# Reshaping a Nanobody Interface on Carboxymethylenebutenolidase

Target, carboxymethylenebutenolidase from Streptomycetaceae: MDRNGQAERGRWVRPSGGGVQVYAATPPRPERPRATVVVGMELFGVTAWVRVACDRLAAAGYAALAPDFYGRAAERAELPYDDAGRVEGFRLLGTVTADQVVADTAAALGLGAELGAGPGRAFVGFSVGGHLGLLAGTRLPLDVVAACYPGWTLEGDTPLADNVPPLSPAGAAALAAHGTAVLGLVGSEDQLVPPAQWSRIADRLTDTRTPHELVTYPGVPHGFLCADRPASFRPAETEDAWSRILATLATLPA

Starting binder, a nanobody: DVQLVESGGGLVQAGGSLRVSCAASGRTSSLKSVGWFRQAPGKEREFVAAIFFSLGFMYYADSVKGRFTISRDSAKNTVYLQMNSLKPEDTAVYYCAAAPTYDFTNFLLVKGYDYWGQGTQVTVSS

Residues are numbered sequentially along each chain as shown. Structures and outcomes alike were computed; nothing here was measured.

The site on the target combines a helical surface, with Asp83, Arg86, Val87, Phe90 and Arg91, and loops that contribute Trp152, Asp157, Thr158, Pro159, Gln191 and Leu192. It is therefore greasy in the middle, around Val87, Phe90 and Pro159, with charged residues close by.

In the starting model, the binder's CDR2 supplied much of the contact. Leu55 lay against target Phe90 and Pro159, Phe57 against Arg86, Val87 and Phe90, and Tyr59 against Asp83 and Val87, while the backbone of Ser54 hydrogen-bonded to Trp152. From CDR3, Phe104 covered Val87, Phe90 and Arg91, and Phe107 touched Val87. Two binder lysines formed salt bridges: Lys32 in CDR1 with Asp157, and framework Lys65 with Asp83.

Each trial below altered the baseline, meaning the best design so far. A change was carried forward only if it was predicted to improve on that baseline.

## 1. Gly56Tyr

The first trial replaced Gly56, in CDR2, with tyrosine. The modelled interaction got stronger, and Gly56Tyr joined the baseline. Glycine has no side chain and had made no steady contact with the target; Tyr56 rested against target Leu192. The likely gain was extra aromatic surface beside a nonpolar residue.

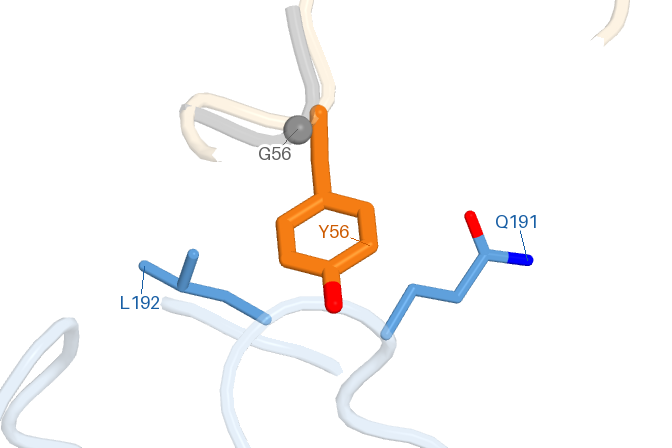
Close-up of Gly56Tyr, with the old side chain in gray, the new one in orange and target residues Gln191 and Leu192 in blue. Here and below, any dashes link polar atoms that lie close in one sampled model; the text counts only contacts that most of the models share.

## 2. Tyr59Lys with Phe104Tyr

This trial paired Tyr59Lys in CDR2 with Phe104Tyr in CDR3. The pair was strongly disfavored by the calculation, so the baseline stood. Tyr59 had covered target Asp83 and Val87, and Phe104 had covered Val87, Phe90 and Arg91. With both altered, the model no longer settled on a reliable placement. Lysine gives up an aromatic ring and tyrosine adds a polar hydroxyl, either of which may have suited the greasy surface less well; the trial cannot separate them.

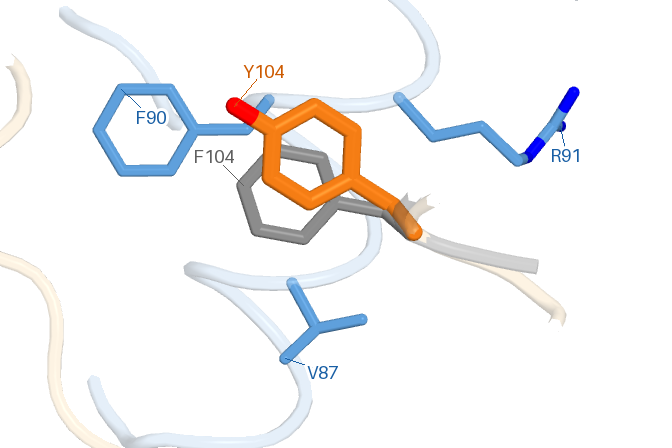
Close-up of Phe104Tyr laid onto the earlier design's pose, with target residues Val87, Phe90 and Arg91.

## 3. Leu55Val with Phe104Ala

Next, Leu55Val in CDR2 was combined with Phe104Ala in CDR3. Together they were predicted to diminish binding severely, and neither was kept. In the baseline, Leu55 touched target Phe90, Trp152 and Pro159, while Phe104 spanned Val87, Phe90 and Arg91. No dependable arrangement emerged for the variant. Both replacements are smaller, so lost nonpolar surface is a reasonable inference, with the shares of blame unknown.

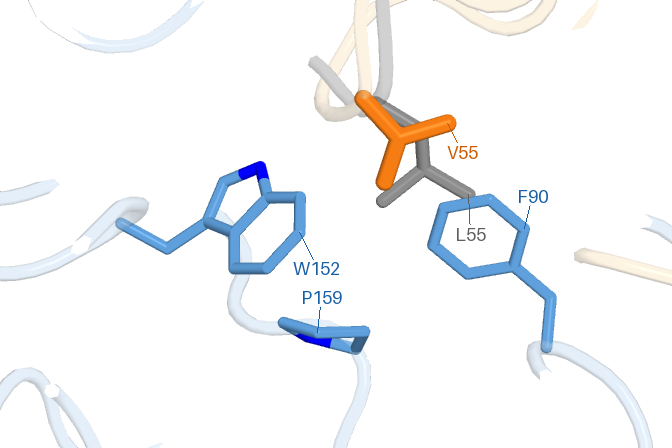
Close-up of Leu55Val laid onto the earlier design's pose, with target residues Phe90, Trp152 and Pro159.

## 4. Ser54Asp

Here a single change, Ser54Asp, was tried in CDR2. The modelled interaction got weaker, and serine stayed in the baseline. The backbone hydrogen bond from position 54 to target Trp152 survived, but the new aspartate sat near target Asp157, and the binder's Tyr102 lost its hydrogen bond to that same residue. Repulsion between two negative charges probably explains the penalty.

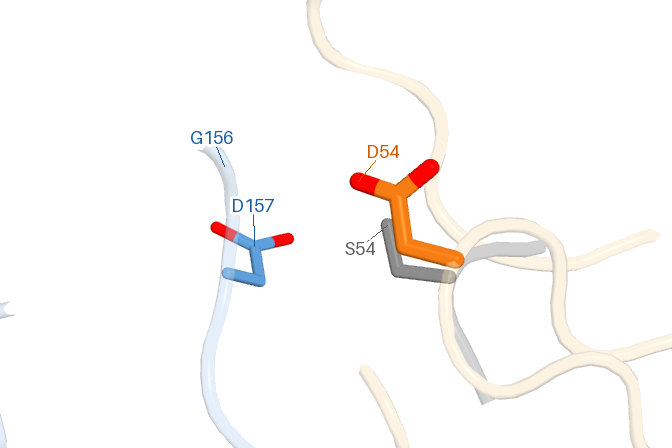
Close-up of Ser54Asp, with target residues Gly156 and Asp157.

## 5. Tyr56Ile with Phe57Tyr

Two neighbors in CDR2 changed together: Tyr56Ile and Phe57Tyr. The calculation disfavored them heavily, leaving the baseline untouched. Tyr56 had rested on target Leu192, and Phe57 on Arg86, Val87 and Phe90; the variant's placement was too uncertain to show what replaced those contacts. One change removed an aromatic ring and the other added a hydroxyl to one, so either could have contributed.

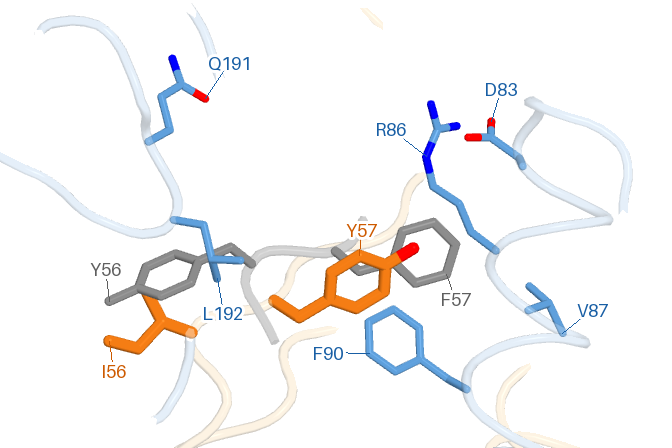
Close-up of Phe57Tyr and Tyr56Ile, with target residues Asp83, Arg86, Val87, Phe90, Gln191 and Leu192.

## 6. Ser54Met with Tyr56Lys

This trial joined Ser54Met to Tyr56Lys, both in CDR2. A much weaker modelled interaction resulted, and the baseline did not move. Before the changes, Ser54 offered its backbone hydrogen bond to target Trp152 and Tyr56 lay on Leu192. Afterward, the prediction gave no trustworthy pose. Exchanging an aromatic ring for a charged chain beside leucine is a plausible cause, though the contribution of Met54 remains unresolved.

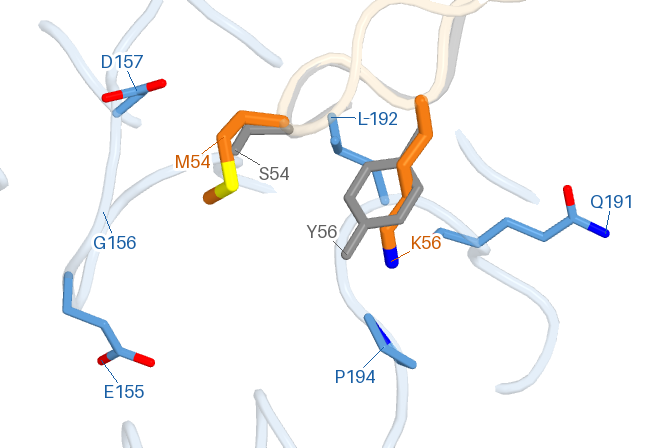
Close-up of Tyr56Lys and Ser54Met laid onto the earlier design's pose, with target residues Glu155, Gly156, Asp157, Gln191, Leu192 and Pro194.

## 7. Ser54Lys with Leu55Asp

CDR2 was altered again, with Ser54Lys and Leu55Asp. The pair was predicted to diminish binding greatly, and the baseline was retained. Leu55 had been in contact with target Phe90, Trp152 and Pro159, next to the backbone hydrogen bond of Ser54 to Trp152. The computed complex lost its definition. Aspartate is small and charged, a poor match for those largely nonpolar neighbors, but Lys54 may also have mattered.

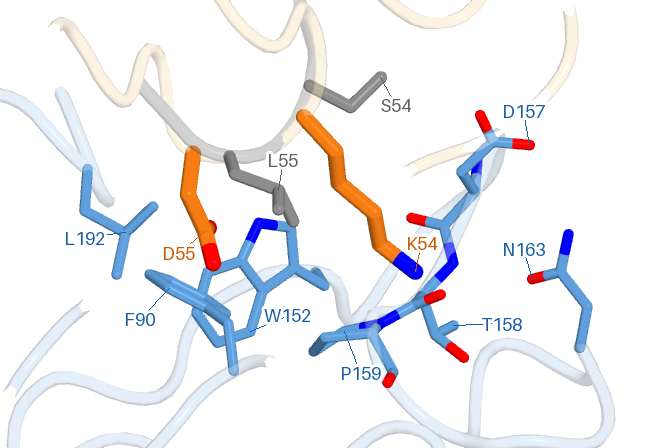
Close-up of Leu55Asp and Ser54Lys laid onto the earlier design's pose, with target residues Phe90, Trp152, Asp157, Thr158, Pro159, Asn163 and Leu192.

## 8. Leu55Met with Tyr102Trp

Leu55Met in CDR2 was tried alongside Tyr102Trp in CDR3. The two were predicted to boost binding, and both entered the baseline. Met55 kept the contacts of Leu55 with target Phe90, Trp152 and Pro159. Trp102 gave up tyrosine's hydrogen bond to Asp157 but spread over Asp157, Thr158 and Pro159. The salt bridge between binder Lys65 and target Asp83 also disappeared. Broader aromatic contact may have outweighed these losses, though the pair was not tested apart.

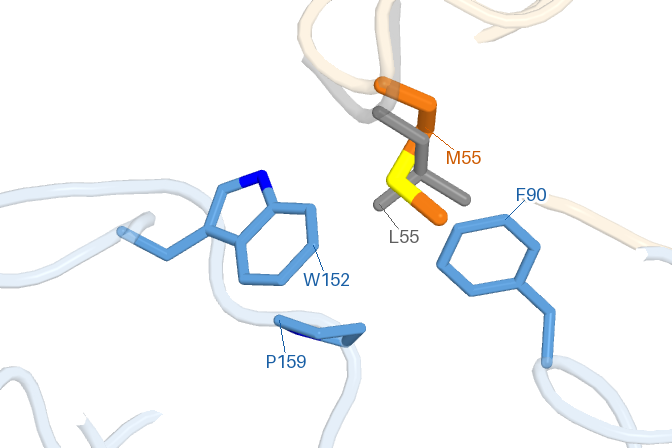
Close-up of Leu55Met, with target residues Phe90, Trp152 and Pro159.

## 9. Phe57Leu with Phe107Arg

This trial changed one phenylalanine in each of two loops: Phe57Leu in CDR2 and Phe107Arg in CDR3. The modelled interaction became far weaker, so both phenylalanines remained. Phe57 had covered target Asp83, Arg86, Val87 and Phe90, and Phe107 had touched Val87. The variant could not be placed with confidence. Two aromatic rings were lost and a positive charge arrived near valine, which plausibly hurt, without showing which change hurt more.

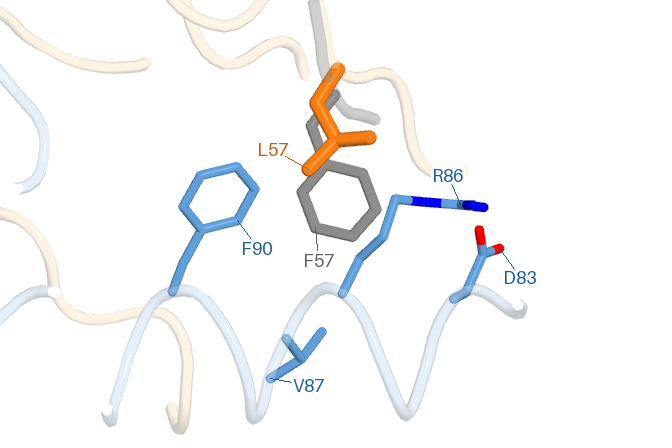
Close-up of Phe57Leu, with target residues Asp83, Arg86, Val87 and Phe90.

## 10. Met55Leu with Tyr113Trp

Met55Leu restored the original CDR2 residue, while Tyr113Trp altered CDR3. The combination was favored by the calculation and became the new baseline. Leu55 met the same target residues as Met55: Phe90, Trp152 and Pro159. Position 113 had no steady target contact before or after. The contacts therefore do not explain the gain, and the credit cannot be divided.

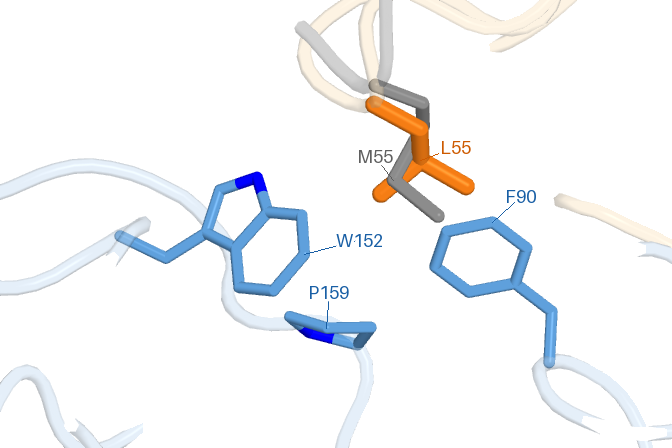
Close-up of Met55Leu, with target residues Phe90, Trp152 and Pro159.

## 11. Ser54Thr with Leu55Ile

Two modest changes in CDR2, Ser54Thr and Leu55Ile, were made together. They were predicted to diminish binding, and the baseline held. Thr54 preserved the backbone hydrogen bond to target Trp152, and Ile55 still touched Phe90, Trp152 and Pro159. The recorded loss was elsewhere: binder Phe57 no longer contacted Asp83. That may reflect a small shift in the loop, but the contacts offer only a partial explanation.

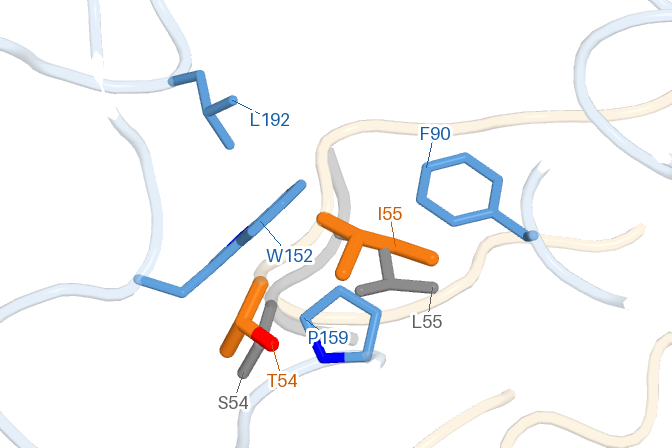
Close-up of Leu55Ile and Ser54Thr, with target residues Phe90, Trp152, Pro159 and Leu192.

## 12. Phe57Glu with Trp102Ile

Phe57Glu in CDR2 was paired with Trp102Ile in CDR3. The calculation disfavored this pair by a wide margin, and neither change was adopted. Phe57 had covered target Asp83, Arg86, Val87 and Phe90, while Trp102 had covered Asp157, Thr158 and Pro159. No credible pose replaced that arrangement. Both changes removed aromatic surface, and glutamate brought a negative charge to a site containing Asp83; these are likely but unseparated causes.

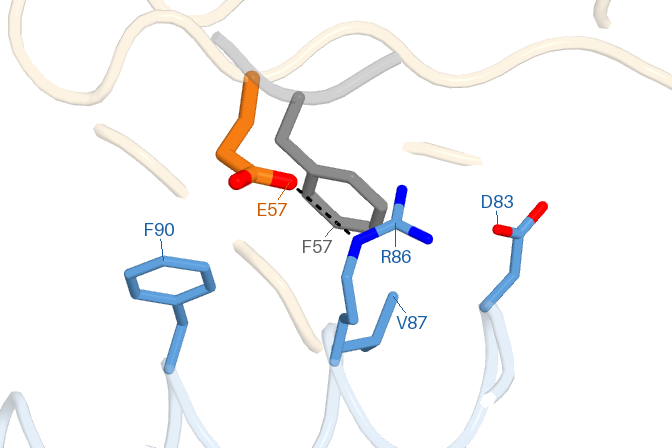
Close-up of Phe57Glu, with target residues Asp83, Arg86, Val87 and Phe90.

## 13. Leu55Glu with Tyr56Arg

This trial introduced two charged residues into CDR2, Leu55Glu and Tyr56Arg. The modelled interaction weakened drastically, and the baseline was unchanged. Leu55 had met target Phe90, Trp152 and Pro159; Tyr56 by then made only slight contact with Gln191 and Leu192. The altered loop had no well-defined placement. Putting charge where leucine had met mostly nonpolar surface probably contributed, but the effect of Arg56 is not isolated.

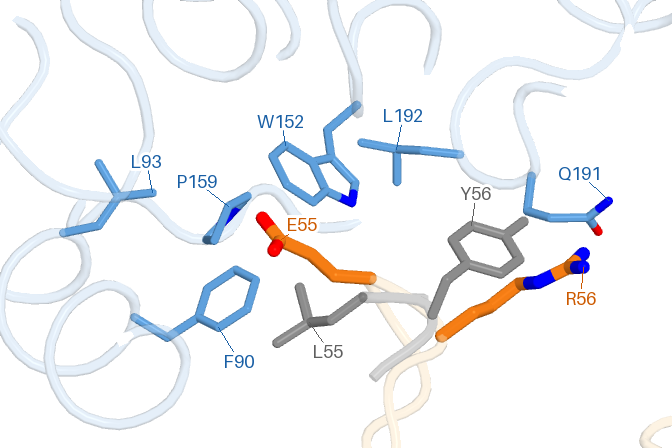
Close-up of Leu55Glu and Tyr56Arg laid onto the earlier design's pose, with target residues Phe90, Leu93, Trp152, Pro159, Gln191 and Leu192.

## 14. Trp102Phe with Phe104Leu

Both changes here fell in CDR3: Trp102Phe and Phe104Leu. They were predicted to diminish binding sharply, and the baseline was kept. Trp102 had covered target Asp157, Thr158 and Pro159, but Phe102 made no steady contact. Leu104 kept only Phe90, losing Val87 and Arg91, and binder Lys32 no longer lay against Asp157. Reduced aromatic surface fits this broad loss, although the two changes were not tested separately.

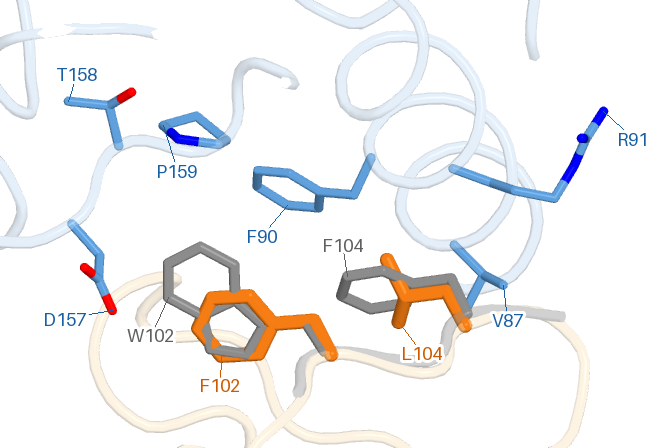
Close-up of Phe104Leu and Trp102Phe, with target residues Val87, Phe90, Arg91, Asp157, Thr158 and Pro159.

## The final design

The overall best was the design from trial 10, which differs from the start by Gly56Tyr, Tyr102Trp and Tyr113Trp. Its predicted binding was far stronger than that of the starting design, and its interface was modelled with confidence.

Final binder: DVQLVESGGGLVQAGGSLRVSCAASGRTSSLKSVGWFRQAPGKEREFVAAIFFSLYFMYYADSVKGRFTISRDSAKNTVYLQMNSLKPEDTAVYYCAAAPTWDFTNFLLVKGWDYWGQGTQVTVSS

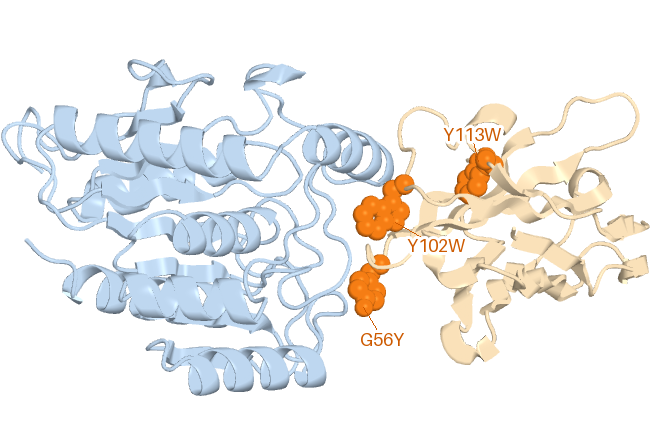
The whole final complex, with the target in pale blue, the binder in pale orange and the side chains that differ from the start as orange spheres.

## What this target wants from a binder

The predictions favor a nonpolar, largely aromatic core. Phe57 and Phe104 anchor it across the target's helices, around Val87 and Phe90, with Tyr59 and Phe107 adding contact there. Every replacement tried at these four positions accompanied a large predicted loss, but always as part of a pair, so their individual importance is likely rather than proven.

Position 55 needs a nonpolar side chain that reaches Phe90, Trp152 and Pro159. Leucine and methionine both appeared in improved designs; valine, isoleucine and the acids appeared only in weaker ones. At position 56, tyrosine has the clearest support, because its gain over glycine was seen alone. Isoleucine, lysine and arginine there all came in losing pairs.

Near Asp157, the predictions favor keeping Lys32 for its opposite charge and a broad aromatic residue, tryptophan, at position 102. Serine suits position 54, where the backbone bonds to Trp152; aspartate there was unfavorable on its own, probably because it sits close to Asp157. Trp113 belongs to the best design, but its benefit is unexplained. Above all, the predictions advise against placing charge in the greasy center or trimming the side chains that cover it.